# Nanobody variants against a TIGR03085 family protein

The target is a TIGR03085 family protein from Nocardioidaceae.

Target sequence: MQPMSRSERSALCNSALEAGQDAPTLCEGWSVKDLVVHLVVRERHPLGATGIVAPPLSFLTTRTSRALARQDFTALVERVRSGPPVWSPMALPPVERAANTLEFFVHHEDVRRAAPSWEPRELTTTEQGALWRSLAVAGRGAVRSSGVPVQLRWPGAPEGTGATTLRSGADPVVVSGEPSEVAMLLLGRDQHRGVTVEGPPDGVRRLRGSDLGL

Starting nanobody, numbered sequentially along the chain: EVQLVESGGGLVQPGGSLRLSCAASGFIFDFFGMSWVRQAPGKGLEWVATISARSGTTDYVDSVKGRFTISRDNAKKSLYLQMNSLRAEDTAVYYCAAHGFSLFGLGARKYYRGQGTLVTVSS

Computed backbone of the complex, before any changes:
Amino acid sequence: MQPMSRSERSALCNSALEAGQDAPTLCEGWSVKDLVVHLVVRERHPLGATGIVAPPLSFLTTRTSRALARQDFTALVERVRSGPPVWSPMALPPVERAANTLEFFVHHEDVRRAAPSWEPRELTTTEQGALWRSLAVAGRGAVRSSGVPVQLRWPGAPEGTGATTLRSGADPVVVSGEPSEVAMLLLGRDQHRGVTVEGPPDGVRRLRGSDLGL
Amino acid sequence: EVQLVESGGGLVQPGGSLRLSCAASGFIFDFFGMSWVRQAPGKGLEWVATISARSGTTDYVDSVKGRFTISRDNAKKSLYLQMNSLRAEDTAVYYCAAHGFSLFGLGARKYYRGQGTLVTVSS
């Protein structure tokens, strides 16, 4: 069985080709081609796993991005599909592995949900479980700016695994839904379905008004 | 510190032209979509035009299509708006805006806006 990040990579590539290079994405300011260029650069940059770029390295990254933006869209999509060069295998820390899984899932939905009409994909319980574990690890960063206690709930989870605390405290705001939809909300996308946000009114207001995202 | 500094506004007669510029610093310009928004006297903000981060994809509000052209020079970290065939209703403060997500789309949504430059179209 492929890791979810690998299967999402292939599915993202198919969706990008179907949408076309000039189509919008949920990443404001990025067309589908901009998103594909980003993925090529991220995976081949020396610091690609973290996404952090020092000033001299950001110069190299922007030069590479500009050169790639002039290349053929289909060729760029196939570079994403084939994955990182074989000489650069990645053993990632748990938080970075979780971010990588979320990245391919969310960027795939960034292409899909930018269409005028969209529906959530039907993911297997195994795929939702992978996203749930990624949220439990990486999601603490996503809500940090809110300043409020936050718990997640997954109603469809196997017994004893459907709750996690992202930020401790009294009277938490509870975000409930399928892990895929909770992920979209926590990464700042408005395009989610079936997610409820319940708790003290002030806490809910602060969470909704905060800069969500890792 | 993020800075967006607009210039090129002024007084112009109907039918005239102006070119607005915006100089950006304090963020990785190439990774952000750029827009012009405007605020006419006594009105709310209106989106005018958007250009994608790198692909050159543009979009315009209908009232300016065919008259305004948005462009960017990523090497100079600059955004431009060429405004032709100006009308009285184009009178507004024009703001340069940057929008996107930090951390290559996984971080927080970011929106930066400059202080604006005034365009007055009057006889």
């Amino acid at each position: 069985m492929q890791p979810m990040s690998r299967s999402e990579r292939s599915a993202l590539c198919n969706s990008a080709l179907e949408a076309g290079q000039d189509a919008p994405t949920l990443c404001e300011g990025w067309s589908v081609k901009d998103l594909v260029v980003h993925l090529v650069v991220r995976e081949r940059h020396p610091l690609g796993a973290t996404g952090i770029v020092a000033p001299p390295l950001s110069f190299l990254t922007t030069r590479t991005s500009r050169a790639l933006a002039r290349q053929d869209f289909t060729a760029l999509v196939e570079r994403v599909r084939s994955g990182p060069p074989v000489w650069s295998p990645m053993a990632l820390p748990p938080v970075e592995r979780a971010a990588n899984t979320l990245e391919f899932f969310v960027h795939h939905e960034d292409v899909r949900r930018a269409a005028p009409s969209w529906e959530p994909r039907e993911l297997t319980t195994t795929e939702q479980g992978a996203l749930w574990r990624s949220l439990a690890v990486a999601g603490r960063g996503a809500v940090r700016s809110s300043g409020v206690p936050v718990q997640l709930r997954w109603p469809g989870a196997p017994e004893g695994t459907g709750a996690t605390t992202l930020r401790s405290g009294a009277d938490p705001v509870v975000v409930s839904g399928e892990p895929s939809e909770v992920a979209m909300l926590l990464l700042g996308r408005d395009q989610h379905r079936g997610v409820t946000v319940e708790g003290p009114p002030d806490g809910v207001r602060r969470l909704r008004g905060s800069d969500l995202g890792l | 510190e993020v800075q967006l500094v607009e210039s090129g506004g002024g007084l112009v007669q109907p039918g005239g032209s102006l070119r607005l510029s915006c100089a950006a610093s304090g963020f990785i310009f190439d990774f952000f979509g750029m827009s012009w928004v405007r605020q006419a006297p006594g009105k709310g903000l209106e989106w005018v035009a958007t250009i994608s981060a790198r692909s050159g994809t543009t979009d315009y509000v209908d009232s300016v299509k065919g008259r305004f052209t948005i462009s960017r020079d990523n090497a100079k970290k600059s955004l431009y708006l060429q405004m032709n065939s100006l009308r009285a209703e184009d009178t507004a403060v024009y703001y340069c805006a940057a929008h996107g997500f930090s951390l290559f789309g996984l971080g927080a949504r970011k929106y930066y806006r400059g202080q604006g430059t005034l365009v007055t179209v009057s006889s």

All structures and effects described here are computed predictions, plausible but untested by experiment.

1. D30E is expected to reduce affinity sharply relative to the starting design, our first baseline. Asp30 in CDR1 rests against target Thr62 and forms a salt bridge with target Arg66. Glutamate keeps the charge, so its extra length may be the trouble, but the mutant has no reliable pose to inspect.

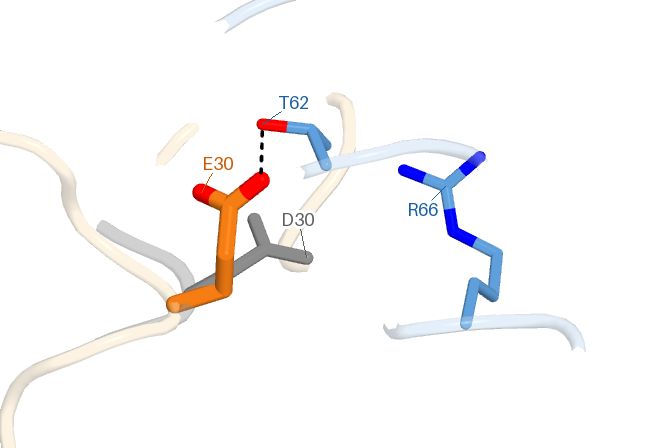
D30E beside target Thr62 and Arg66, with the old side chain gray, the new one orange and target residues blue. Throughout, dashed lines are the polar contacts of just the one model drawn; the description keeps to bonds found in a majority of the models.

2. F104I/G107N, in CDR3, is strongly disfavored by the calculation. Phe104 lies against target His38 and Gly51, its backbone hydrogen-bonded to target His38 and His107, while binder Gly107 grazes the target's C-terminus. The mutant cannot be placed with confidence; losing either the ring or the glycine's flexibility could unsettle the loop.

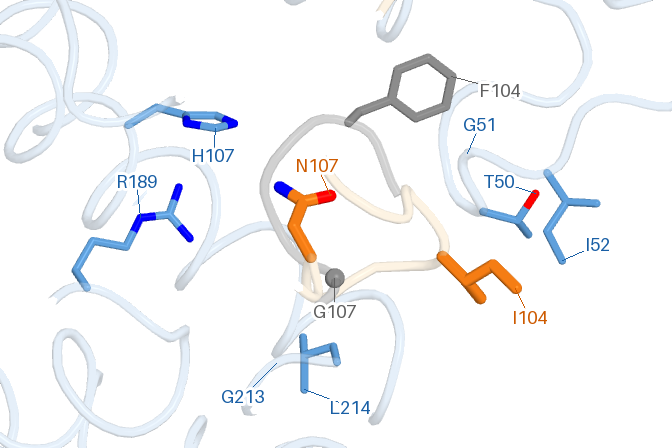
F104I/G107N laid onto the earlier pose, near target Gly51, His107 and Leu214.

3. R54L/F101V is expected to enhance affinity greatly and becomes the baseline. In CDR2, Leu54 gives up arginine's salt bridge to target Asp34, keeps the backbone hydrogen bond to it, and settles against target Val37, Ser65 and Arg66. A neutral side chain plausibly suits the neighborhood of that positive Arg66. In CDR3, Val101 still touches target Cys27 but exchanges target Arg189 for Trp30.

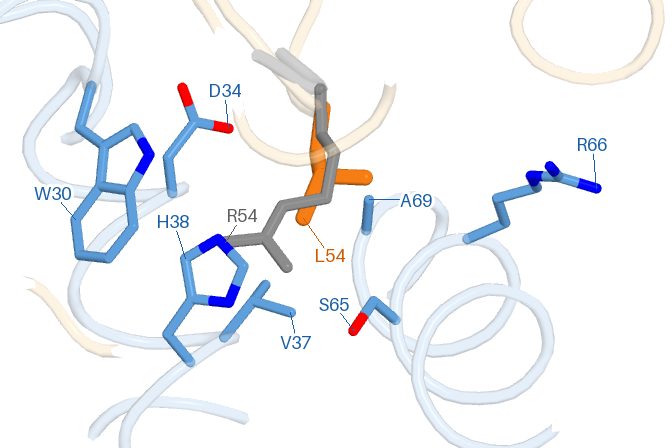
R54L among target Asp34, Val37, Ser65 and Arg66.

4. V101F, a reversion, is favored by the calculation and carried forward. The ring leaves target Trp30 and again spans target Cys27 and Arg189, a reach that valine apparently lacks. The baseline now differs from the start only by R54L, so that mutation accounts for the previous gain.

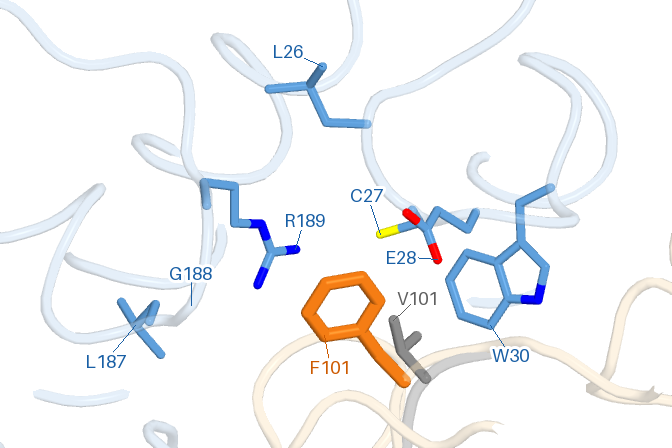
V101F with target Cys27, Trp30 and Arg189.

5. With T57Y/F101A, predicted affinity falls. Tyr57 in CDR2 replaces a hydrogen bond to target Asp22 with packing, and Ala101 holds no lasting contact where phenylalanine met target Cys27 and Arg189. This fits a preference for the large ring at binder position 101, though the tyrosine may share the cost.

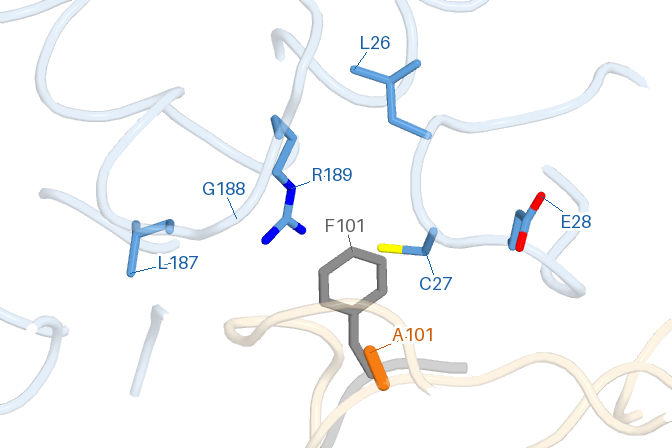
F101A near target Cys27, Gly188 and Arg189.

6. L54Y/T57L is disfavored, leaving the baseline unchanged. Tyr54 retains leucine's contacts and adds target Ala69, while Leu57 leans on target Asp22 without threonine's hydrogen bond. The contacts do not clearly explain the decline.

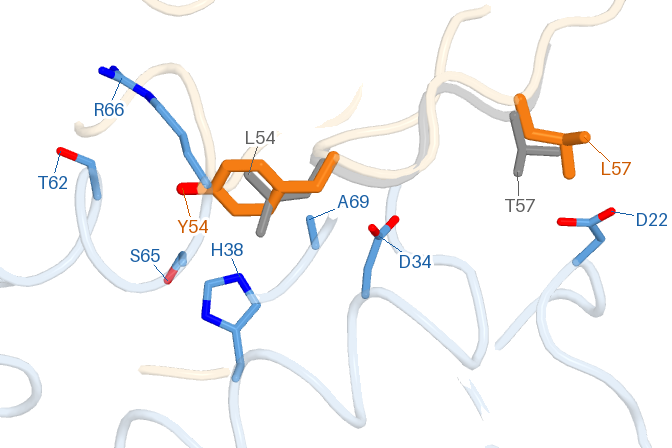
L54Y/T57L with target Asp22, Ser65, Arg66 and Ala69.

7. For A53N/R109N, a large loss of affinity is expected. Asn53 in CDR2 keeps its backbone bond to target Gly29 and adds contact with target Trp30 and Asp34. In CDR3, Arg109 had a salt bridge to target Asp190 and a hydrogen bond to the target Gly188 backbone; Asn109 bonds instead to the backbone of target Glu28. Removing a positive charge from this acidic patch is a likely cause, though it is not tested alone.

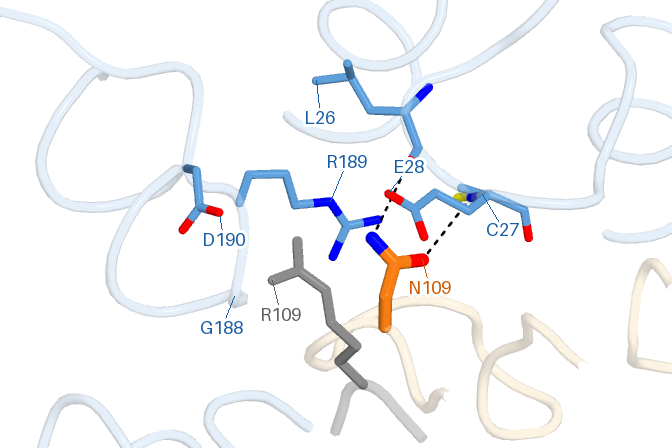
R109N among target Glu28, Gly188 and Asp190.

8. G100K/R109L is heavily disfavored. In the baseline, CDR3 Gly100 only brushes target Glu28, and binder Arg109 pairs with target Asp190. Leucine cannot make that pair and lysine may crowd the loop, but no trustworthy pose emerges to check either idea.

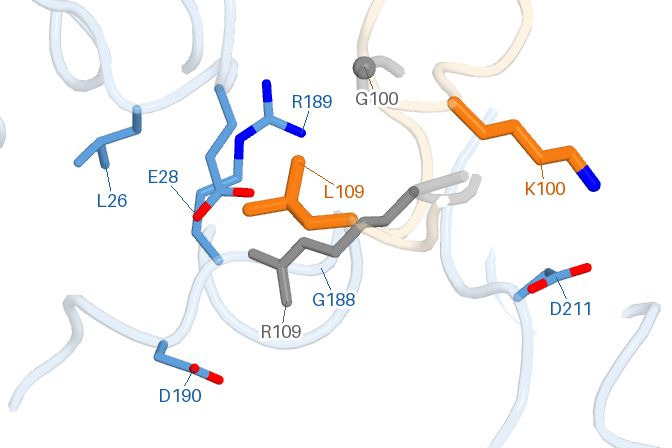
G100K/R109L with target Glu28, Asp190 and Asp211.

9. L103I/L106Q, in CDR3, is expected to reduce affinity substantially. Ile103 keeps target Ile52 but loses target Leu214. Leu106 had packed against target Glu103, His107 and Leu214, with a backbone bond to the last; Gln106 retains only the Leu214 packing. Binder Phe104 and Gly105 also lose backbone bonds to target His107 and Arg189, suggesting that one or both leucines help seat the loop.

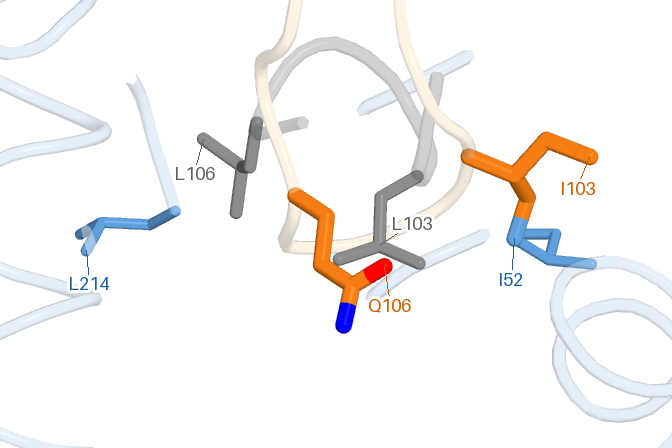
L103I/L106Q near target Ile52 and Leu214, with the old binder laid onto the new pose.

10. S52T/T57V, in CDR2, is expected to enhance affinity and becomes the baseline. Thr52 trades serine's hydrogen bond to target Asp34 for packing against target Gly29, and Val57 rests on target Asp22 instead of bonding to it. Binder Phe104 gains target Thr61, while binder Leu106 loses its packing with target Leu214. Compact, branched side chains may fit this surface well, but neither mutation can be credited alone.

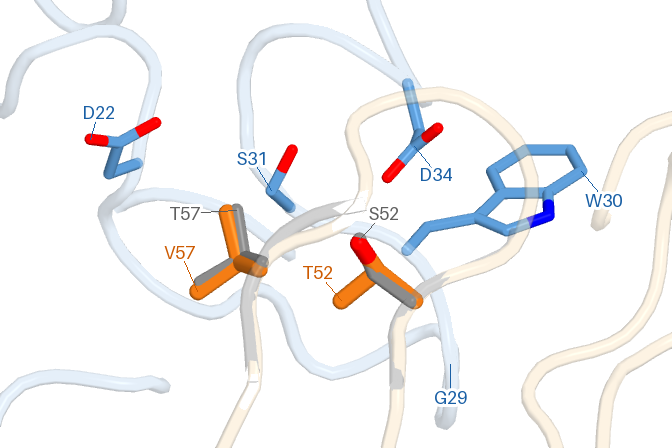
S52T/T57V beside target Asp22, Gly29 and Asp34.

11. D30Y/S55Y is disfavored against this new baseline. Tyr30 touches target Thr62 and Ser65 but forfeits the salt bridge to target Arg66. In CDR2, Tyr55 reaches target Gln21, Asp22 and Lys33 at the expense of serine's side-chain bonds to target Ser31 and Asp34. Binder Ile28 and Phe31 lose packing too, so the added surface apparently fails to repay what is lost.

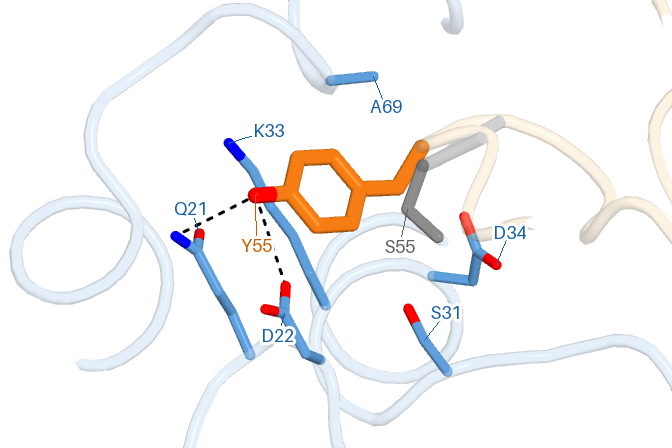
S55Y with target Gln21, Asp22, Ser31, Lys33 and Asp34.

12. G100R/A108G brings a steep drop in predicted affinity. Arg100 forms a salt bridge with target Asp211, which binder Ala108 had rested against and Gly108 hardly reaches. Meanwhile binder Phe101 shifts from target Cys27 and Arg189 to Trp30. The new charge pair may come at the price of a rearranged CDR3.

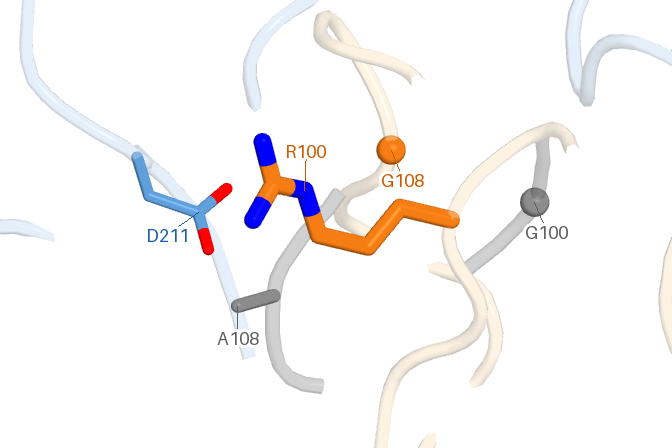
G100R/A108G at target Asp211, with the old binder laid onto the new pose.

13. A53G/H99R leaves expected affinity essentially unchanged and is not carried forward. Gly53 keeps the backbone bond to target Gly29 and adds one to target Asp34, while Arg99 in CDR3 lies against target Glu28, which histidine only skimmed. Binder Phe104 loses target Thr61, so gains and losses may cancel.

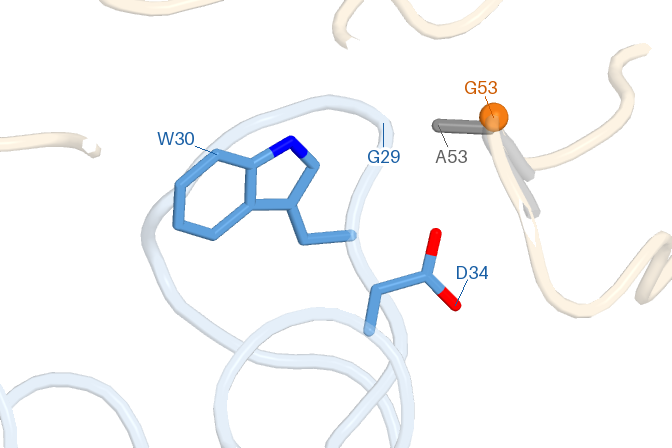
A53G beside target Gly29, Trp30 and Asp34.

14. G33R/G107A is strongly disfavored by the calculation. Binder Gly33, in CDR1, sits at the edge of target Gly29, and binder Gly107 lightly meets target Leu187 and the target's C-terminus. The mutant's placement is uncertain, but either site may lack room for a side chain or need glycine's backbone freedom.

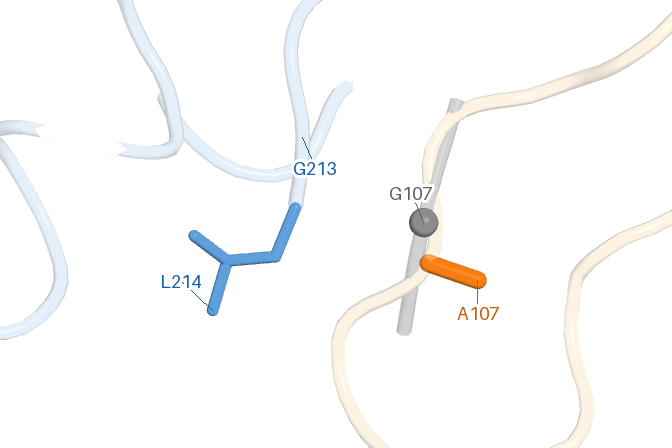
G107A near target Gly213 and Leu214.

15. F31T/T52L is expected to reduce affinity. Thr31 in CDR1 keeps the backbone bond to target Trp30 and contact with target His38, but misses target Thr61. Leu52 adds target Ser31, while binder Val57 loses target Asp22, and binder Leu54 and framework Asn74 lose target Arg66. Both the missing ring and a nudged CDR2 could contribute.

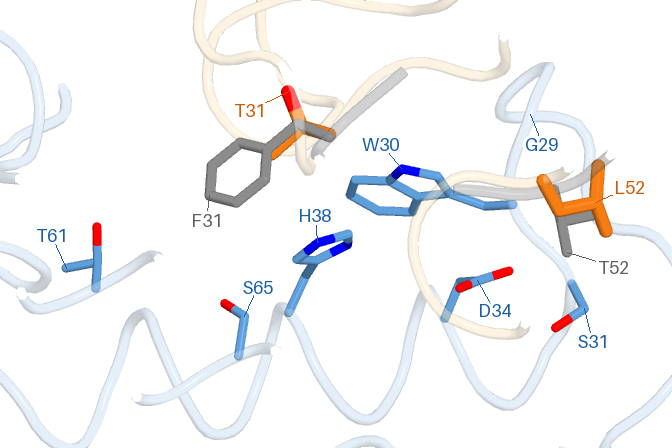
F31T/T52L among target Gly29, Ser31, His38 and Thr61.

16. F31T/G33D is disfavored by a wide margin. It removes the ring that meets target His38 and Thr61 and puts a carboxylate near target Gly29, and no dependable pose results. Since F31T was less damaging in the previous pairing, suspicion falls on binder Asp33.

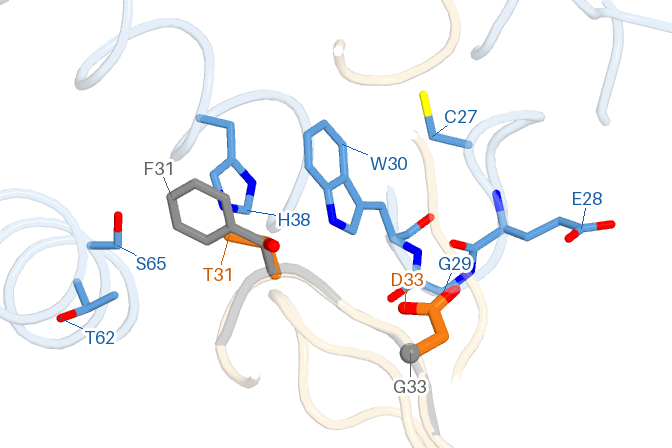
F31T/G33D laid onto the earlier pose, near target Glu28, Gly29, Trp30 and His38.

The best design overall is mutant 10, which carries S52T/R54L/T57V and is expected to bind much more strongly than the start.

Final sequence: EVQLVESGGGLVQPGGSLRLSCAASGFIFDFFGMSWVRQAPGKGLEWVATITALSGVTDYVDSVKGRFTISRDNAKKSLYLQMNSLRAEDTAVYYCAAHGFSLFGLGARKYYRGQGTLVTVSS

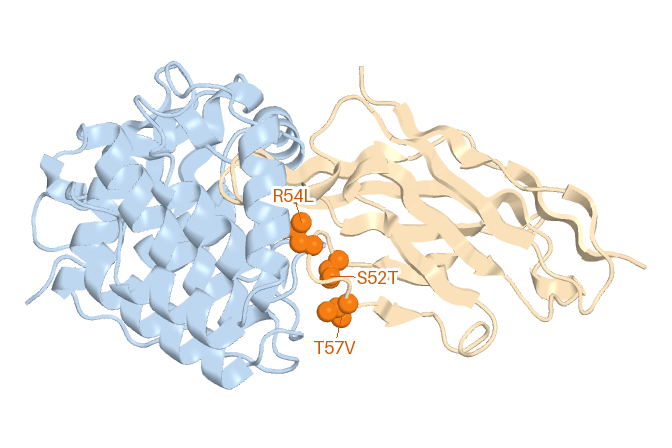
The final complex, with the target pale blue, the binder pale orange and side chains that differ from the start as orange spheres.

Against this target, the predictions favor a CDR3 with a hydrophobic center and a positive flank. Binder Phe101 spans target Cys27 and Arg189; binder Phe104 lies against target His38, Val41, Arg42 and Thr61; and binder Leu103 and Leu106 engage target Leu214 and His107, respectively. Binder Arg109 pairs with target Glu28 and Asp190, and binder Lys110 with target Asp211.

In CDR1 and CDR2, they favor Asp30 opposite target Arg66, an aromatic Phe31, and leucine over arginine at position 54. Around that leucine they prefer compact residues: Thr52, alanine or glycine at 53, Val57, and Ser55 for its bonds to target Ser31 and Asp34.

They disfavor lengthening binder Asp30 and shrinking binder Phe101. Paired mutations, where blame is less certain, also argue against adding bulk to CDR2, removing the binder's charge at 109, or replacing its glycines at 33, 100 and 107, little as these touch the target.